# Design review: an antibody Fv against a ModE-family regulator

## The starting design and how it sits

The target is a putative ModE-family transcriptional regulator from Pseudomonadota, possibly a single domain of it. All structures and outcomes here are computed predictions, so real binding may differ.

Target: MMNDPRISLRLHFESGLTFGRGKADLLQAIDEEGSISAAGRRMGMSYRRAWSLVEEMNLHFATPLVDSSRGGAKGGGAQLTERGRQALSDYRALEALLRDQGAGLLARLRGSQRSASS

Starting Fv: VH: EVQLQQSGPELVKPGASVKISCKTSGYTSTSYFMYWVKQSLGKSLEWIGGNSPYKDRATYKQFFKGKATLTVDKSSSTAYMELRSLTSEDSAVYYCARDDHDDDTVDYFWGQGTSVTVSS VL: DIVMTQSQKFMSTSVGDRVSVTCKSSQNVDFAVAWYQQKPGQSPKALIYSADKRLSGVPDHFTGSGSGTDFTLTISNVQSADLAEYFCQQELEMIDTFGGGTKLEIK

Folding the sequences together gives this model.
């Protein structure tokens, strides 16, 4: 029995910013871990990469999504701003909408896949 | 495809300065970090410093503070490194490099290198 | 600064062999290590990031492993095209450092 296709949702803003599951997962990890360094570690990315993704998001939104304090030697404490929580929530809601409202379409697409054993 | 094109070779006298350019072309991620690396003949790679396109200030390895000045053209995809007060120990190949990342991809790009020869 | 040490400067091998290039960091860098290949006269090329993740287009006979302070790049079934120098790099902090390099020679 085949599962439904996995959906990869990525938003492309006119500013050039892309915002997809990776950035959403990073925001969630920052919220749960309380630091960019720990969030990056959880996601398998270096502090430099996690920091770059945060800085990109903070630059492209009207107000920052992540508020970083001047923390310790391996990266500071960080938390989502109200805008950051809203952006994460909106992205997750879009993912859920696609999954829930698209379930019939996903099932039909899955059902028309070529069988590996046929 | 992303390409980093560096300015050509430099032959200069001790005490002079040089400014090396690094232009990025092709479609690129908006999440990236630019940095510069020195490689003396037969030696390892030395990280000099890096620029974020989102901040005005570069980060430098301590040894290169005062030697190198890194800037980025805010309106283009061109980074610059100026090396000052050149000595024979500054003779090397200098690379610009860029690590691009997005939600589910990571790519590393390197320029072709710029040879700097300091000769009396 | 975090020091990355590659204790072997030269390694000699034959096509088809398995070789391991090692790298040790002076402090815990978790998994934040990249491996680079530099062929003579060329720019470095990244092979591995985050200790064990291959970049797109990198052959699967290159394998990264390790965490903490000890890291290994393994080249299984060595090819003549693998003649190069290999560098590790820590990527944990904003300021990077590279290992001293290991030159792989093919007999």
């Amino acid at each position: 029995m085949m599962n439904d296709p996995r959906i990869s949702l990525r938003l492309h803003f006119e500013s050039g910013l892309t915002f997809g599951r990776g950035k959403a997962d990073l925001l969630q990890a920052i919220d749960e871990e309380g630091s960019i360094s720990a969030a990056g570690r959880r996601m398998g990315m270096s502090y430099r990469r996690a920091w770059s993704l945060v800085e990109e998001m903070n630059l492209h939104f009207a107000t920052p999504l992540v508020d970083s304090s001047r923390g310790g030697a391996k990266g500071g404490g960080a938390q989502l701003t109200e805008r950051g929580r809203q952006a994460l929530s909106d992205y997750r809601a879009l993912e859920a909408l696609l999954r829930d409202q698209g379930a019939g379409l996903l099932a039909r697409l899955r059902g028309s896949q070529r069988s590996a054993s046929s | 495809e992303v390409q980093l094109q560096q300015s050509g070779p430099e032959l200069v006298k001790p005490g002079a300065s040089v400014k090396i350019s690094c232009k990025t072309s092709g479609y690129t991620s908006t999440s990236y970090f630019m940095y510069w690396v020195k490689q003396s003949l037969g030696k390892s790679l030395e990280w000099i410093g890096g620029n974020s396109p989102y901040k005005d200030r570069a980060t430098y390895k301590q040894f290169f503070k005062g030697k190198a000045t890194l800037t980025v053209d805010k309106s283009s995809s061109t980074a610059y490194m100026e090396l000052r007060s050149l000595t024979s120990e500054d003779s090397a190949v200098y690379y610009c490099a860029r690590d691009d990342h997005d939600d589910d991809t990571v790519d590393y790009f390197w320029g072709q290198g710029t040879s700097v020869t300091v000769s009396s | 600064d975090i020091v990355m040490t590659q204790s072997q400067k030269f390694m000699s091998t034959s096509v088809g062999d398995r070789v391991s290039v090692t790298c040790k960091s002076s402090q815990n860098v978790d998994f934040a290590v990249a491996w680079y290949q530099q062929k003579p006269g060329q720019s470095p090329k990244a092979l591995i990031y985050s200790a064990d993740k291959r970049l797109s287009g990198v052959p699967d006979h290159f394998t990264g492993s390790g965490s903490g302070t000890d890291f290994t790049l393994t080249i299984s079934n060595v090819q003549s095209a693998d003649l190069a120098e290999y560098f590790c790099q820590q990527e944990l902090e904003m300021i990077d450092t590279f290992g001293g390099g290991t030159k792989l020679e093919i007999k």

Residues are numbered sequentially along each chain, not by an antibody scheme.

The Fv sits over a helix running through target Tyr47 to His60. Acidic residues from both CDR3 loops meet target Arg48 and Arg49, while CDR-H1 and CDR-H2 cover the stretch around target Glu56. Heavy-chain Asp102, Asp103 and Asp104 reach a second basic patch, formed by target Arg10 and Lys23. CDR-L1 lies beside target Arg41.

## The heavy-chain loops along the helix

The first variant swaps heavy-chain Tyr108 to Gly, and it ranks far lower than the starting design, which serves as the reference. This CDR-H3 tyrosine hydrogen-bonds to target Arg49. Glycine cannot make that bond and may loosen the loop, though the variant has no reliable modelled pose to confirm this.

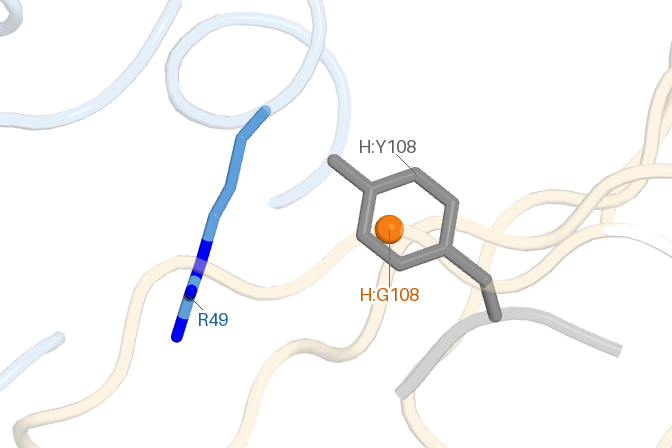
Heavy-chain Tyr108 to Gly beside target Arg49, with the old side chain in gray, the new residue in orange and the target in blue. Here and below, any dashes link polar atoms that lie close in one sampled model; the text goes by what most predictions agree on, which may be fewer bonds.

Swapping heavy-chain Asp99 to Gln together with Asp104 to Pro makes predicted binding much weaker. The aspartates form salt bridges with target Arg48 and Arg10, respectively. The new contacts are uncertain, and either lost charge, or proline's constraint on the backbone, could be responsible.

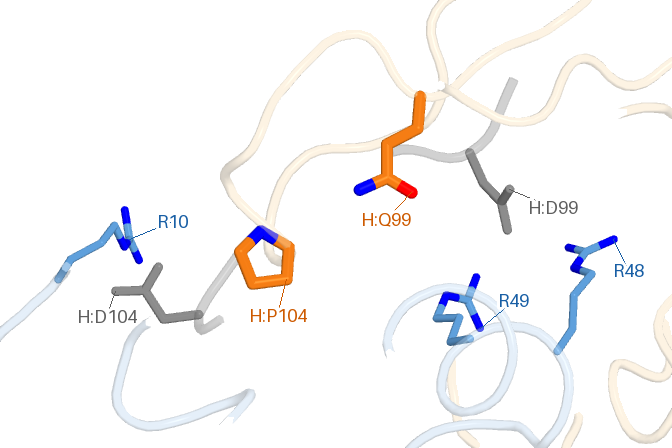
Heavy-chain Asp99 to Gln and Asp104 to Pro, overlaid on the reference pose near target Arg10, Arg48 and Arg49.

With heavy-chain Tyr54 to His, in CDR-H2, predicted binding is sharply reduced. Tyrosine lies against target Glu55, Glu56, Leu59 and His60. The variant cannot be placed with certainty, but the smaller, more polar ring probably covers this surface less well.

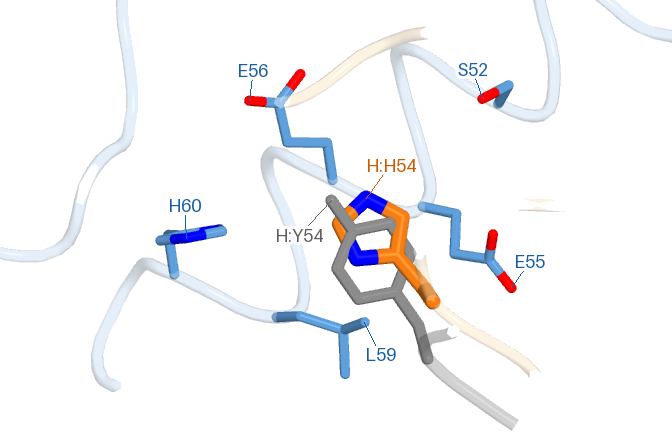
Heavy-chain Tyr54 to His near target Glu55, Glu56, Leu59 and His60.

## The light-chain side

Light-chain Glu93 to Phe, in CDR-L3, ranks lower. The glutamate only grazes target Arg48, and where phenylalanine would sit is unclear. Negative charge near this basic surface may help even without a salt bridge.

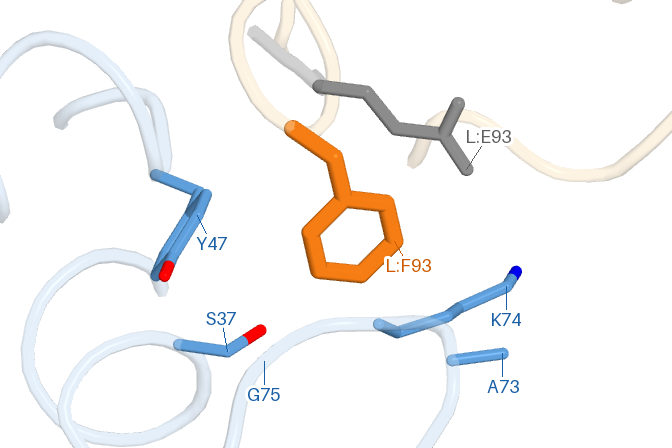
Light-chain Glu93 to Phe, overlaid on the reference pose near target Tyr47 and Lys74.

In the same loop, swapping light-chain Glu91 to Trp weakens predicted binding. Glutamate forms salt bridges with target Arg48 and Arg49, and its backbone hydrogen-bonds to target Ser46. No dependable pose emerges for tryptophan, whose bulky, neutral ring is presumably a poor substitute for the acid.

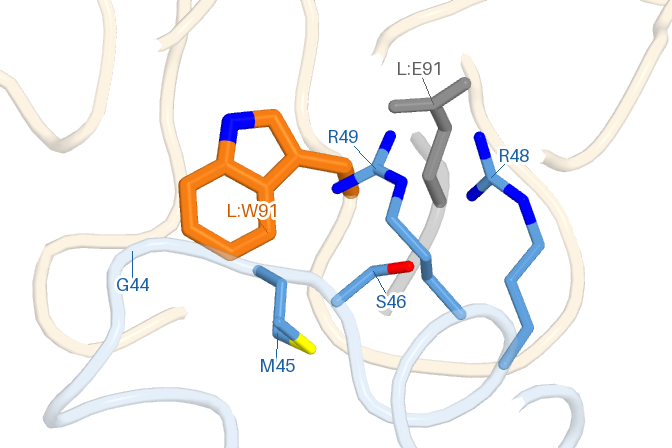
Light-chain Glu91 to Trp beside target Ser46, Arg48 and Arg49.

For light-chain Lys53 to Gly, in CDR-L2, predicted binding is reduced. The lysine makes only marginal contact with target Gly44 and the variant's placement is unresolved, so the contacts do not explain the loss.

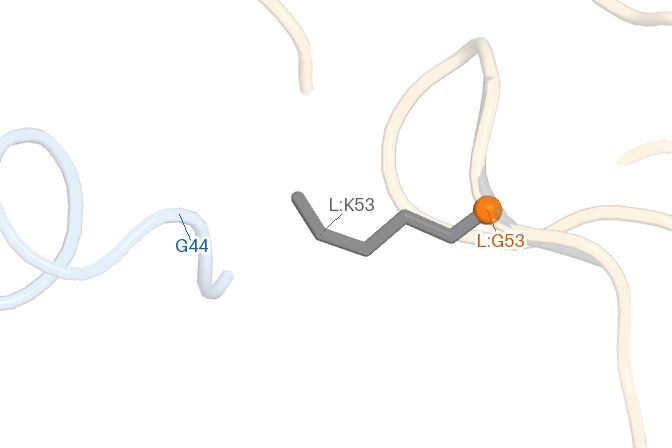
Light-chain Lys53 to Gly, overlaid on the reference pose near target Gly44.

## The middle of the helix and its flanks

Heavy-chain Ser31 to Leu, in CDR-H1, ranks lower than the reference. Serine rests against target Glu56. Leucine may be too large for this spot, although its contacts cannot be established.

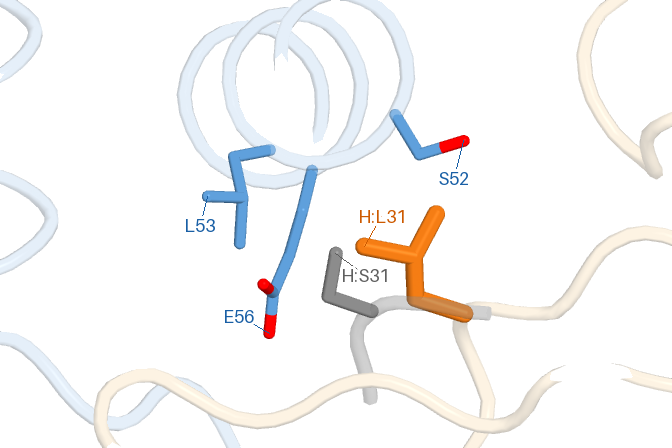
Heavy-chain Ser31 to Leu near target Ser52, Leu53 and Glu56.

Swapping heavy-chain His101 to Asp, in CDR-H3, greatly reduces predicted binding. Histidine lies against target Arg49 and Leu53 and hydrogen-bonds to the Arg49 backbone. The variant finds no clear pose, and the loss suggests that a ring matters more here than another negative charge.

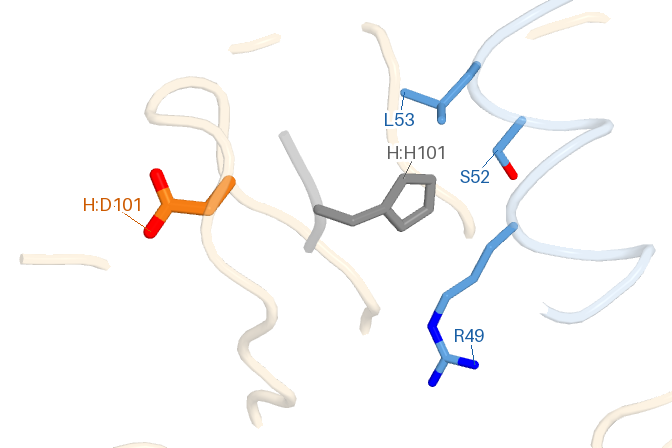
Heavy-chain His101 to Asp, overlaid on the reference pose near target Arg49, Ser52 and Leu53.

Light-chain Leu92 to Ile gives weaker predicted binding. Leucine only brushes target Tyr47, Arg48 and Lys74, and isoleucine's placement is uncertain, so the contacts say little. Branching closer to the backbone might disturb CDR-L3.

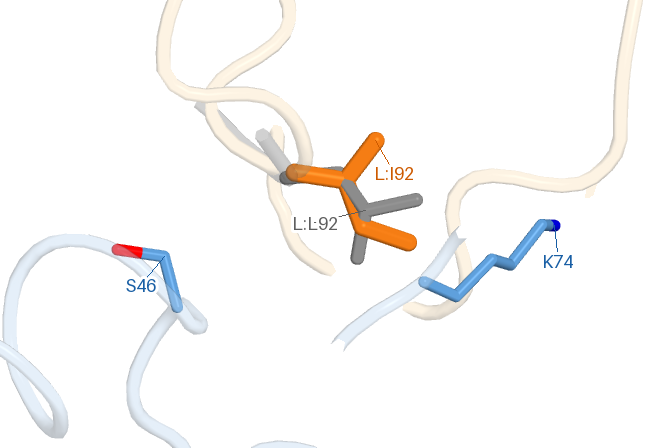
Light-chain Leu92 to Ile, overlaid on the reference pose near target Ser46 and Lys74.

Heavy-chain His101 to Tyr ranks higher and becomes the reference. In place of histidine's contacts, tyrosine hydrogen-bonds to target Arg48 and lies against Arg49 and Ser52. Heavy-chain Asp102 gains a backbone hydrogen bond to target Arg49 and loses its bond to Thr18, while heavy-chain Tyr54 loses contact with target His60. A longer aromatic side chain with a hydroxyl seems to suit the two arginines.

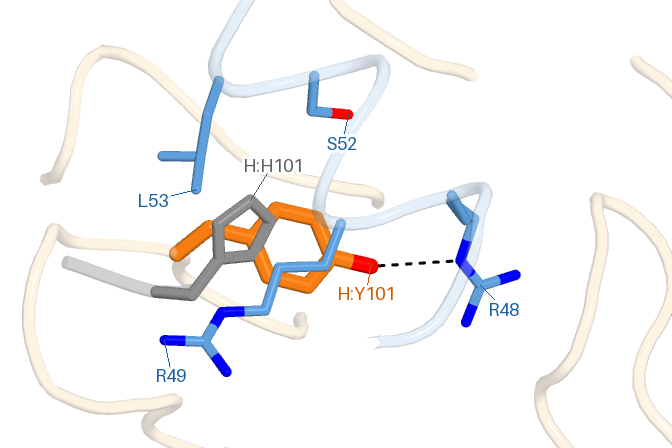
Heavy-chain His101 to Tyr among target Arg48, Arg49, Ser52 and Leu53.

Pairing heavy-chain Arg57 to Glu with heavy-chain Tyr101 to His reduces predicted binding. Histidine touches target Arg49, Ser52 and Leu53 and hydrogen-bonds to Ser52, but the bond to Arg48 is gone. Polar contacts gained elsewhere, with target Lys23 and Arg49, apparently do not compensate. Neither residue at position 57 in CDR-H2 touches the target consistently, so losing tyrosine is the likelier cause, though the charge reversal may contribute.

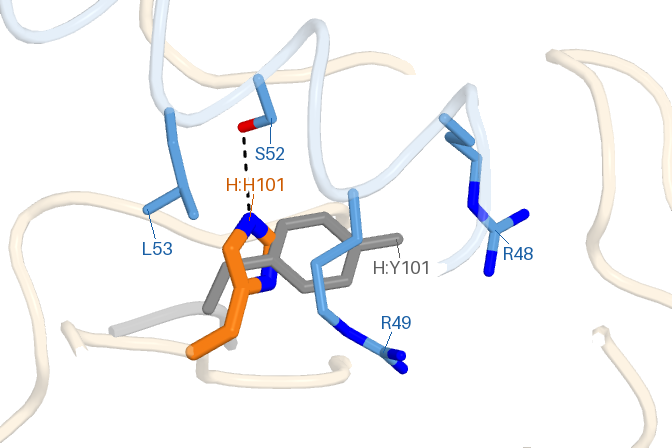
Heavy-chain Tyr101 to His among target Arg48, Arg49, Ser52 and Leu53.

A variant combining heavy-chain Tyr101 to Asn with light-chain Met94 to Leu ranks far lower. Both original residues contact target Arg48, and the methionine also lies against target Tyr47 and Trp51. The new arrangement is undetermined. Losing the ring is a plausible cause, but the two swaps cannot be separated.

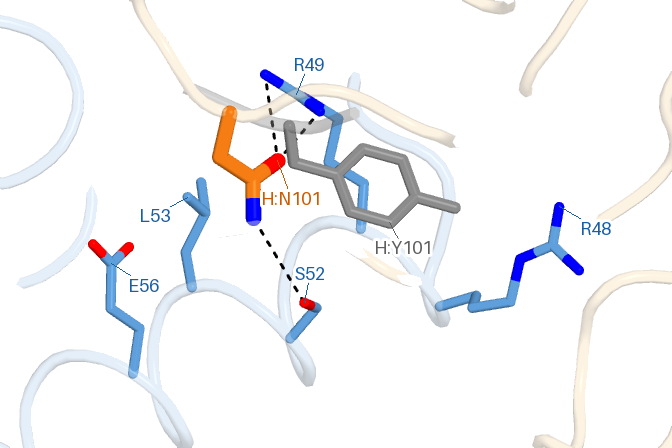
Heavy-chain Tyr101 to Asn near target Arg48, Arg49 and Ser52.

## The basic patches and their neighbors

With heavy-chain Ser31 to Ala and Asp103 to Glu, predicted binding is improved, and both swaps enter the reference. Alanine keeps the contact with target Glu56 but gives up serine's hydrogen bond to the target Ser52 backbone. Glutamate keeps the salt bridge to target Arg10 and loses the one to Lys23. It now hydrogen-bonds to the target backbone at Gly22 and Lys23 as well as Gly20, and its own backbone bonds to target Arg49. Heavy-chain Tyr101 also settles against target Arg48. The longer acid may reach the backbone more easily, but neither swap is tested alone.

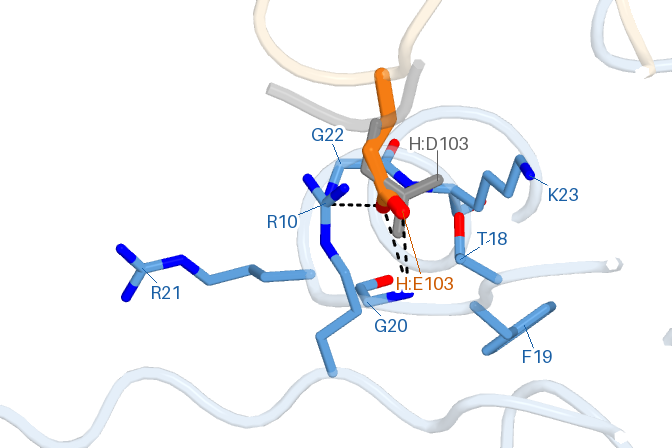
Heavy-chain Asp103 to Glu beside target Arg10, Gly20, Gly22 and Lys23.

Light-chain Ala32 to Glu, in CDR-L1, ranks lower. Alanine has no consistent target contact in the reference, whereas glutamate touches target Ser46. It gains no salt bridge, so the cost of partly burying its charge may go unpaid.

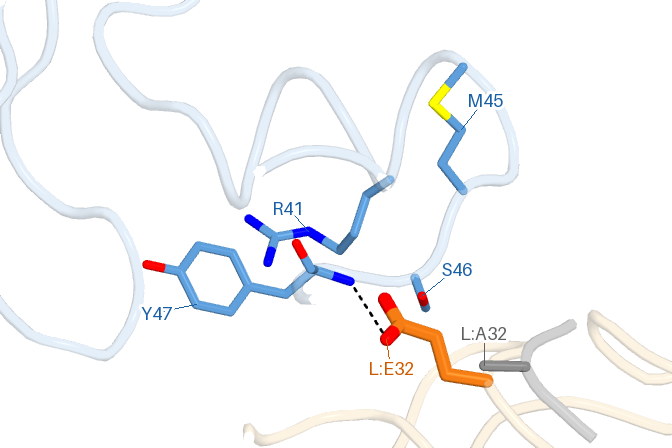
Light-chain Ala32 to Glu near target Arg41, Met45, Ser46 and Tyr47.

Swapping heavy-chain Asp99 to Glu makes predicted binding stronger, and the swap is carried forward. Either acid forms a salt bridge with target Arg48, so the gain may come from shifts nearby. Light-chain Glu91 gains a salt bridge to that arginine, and light-chain Phe31 and Glu93 pick up contacts with target Met45 and Tyr47, respectively. Light-chain Met94 loses its backbone hydrogen bond to target Arg48.

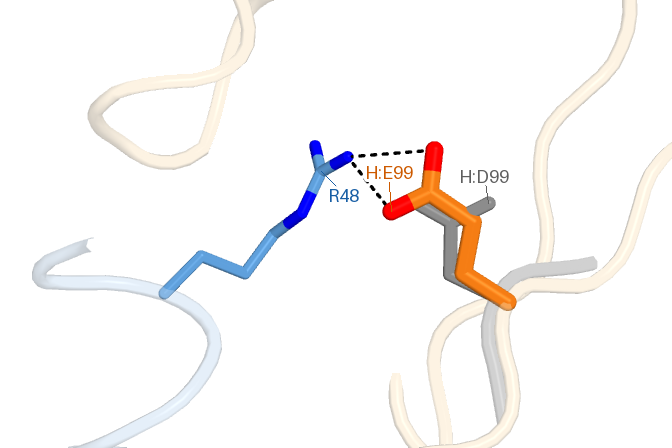
Heavy-chain Asp99 to Glu beside target Arg48.

Light-chain Met94 to Trp, in CDR-L3, ranks higher and is kept. Both side chains lie against target Tyr47, Arg48 and Trp51, but the broad indole probably fits this aromatic patch more fully. The gain comes although heavy-chain Thr30 and Ser52 lose their packing against target Glu56 and Trp51, respectively.

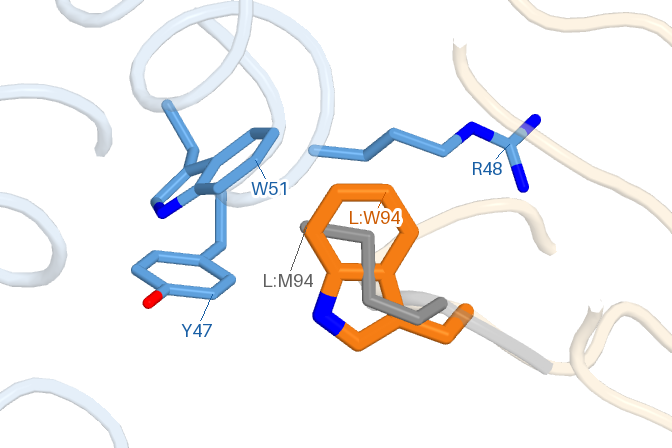
Light-chain Met94 to Trp against target Tyr47, Arg48 and Trp51.

## The whole interface

The best design carries heavy-chain Ser31 to Ala, Asp99 to Glu, His101 to Tyr and Asp103 to Glu, plus light-chain Met94 to Trp. It ranks far higher than the start, and its interface is predicted with confidence.

Final Fv: VH: EVQLQQSGPELVKPGASVKISCKTSGYTSTAYFMYWVKQSLGKSLEWIGGNSPYKDRATYKQFFKGKATLTVDKSSSTAYMELRSLTSEDSAVYYCAREDYDEDTVDYFWGQGTSVTVSS VL: DIVMTQSQKFMSTSVGDRVSVTCKSSQNVDFAVAWYQQKPGQSPKALIYSADKRLSGVPDHFTGSGSGTDFTLTISNVQSADLAEYFCQQELEWIDTFGGGTKLEIK

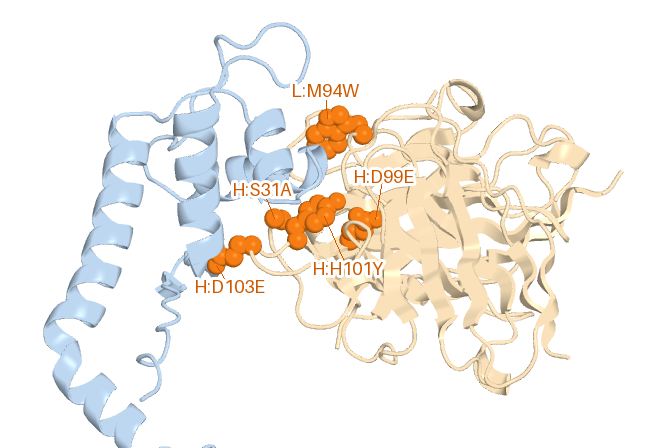
The final complex, with the target in pale blue, the Fv in pale orange and side chains that differ from the start as orange spheres.

The predictions favor acids placed directly against the target's arginines. Heavy-chain Glu99 and light-chain Glu91 and Asp96 pair with target Arg48. Heavy-chain Asp102, Glu103 and Asp104 pair with target Arg10, and light-chain Asp30 with target Arg41.

Along the helix they favor large aromatics: tyrosine at heavy-chain 54 and 101, and tryptophan at light-chain 94. Heavy-chain 31 appears to need a small side chain. Heavy-chain Tyr108 and light-chain Lys53 look worth keeping although neither holds a steady contact in the final complex, and light-chain Leu92 is preferred to isoleucine.

The predictions argue against trading interface acids for neutral residues and against glycine at the loop positions tested. They also discourage adding acid simply because the site is basic, since doing so lowers the ranking at both heavy-chain 101 and light-chain 32.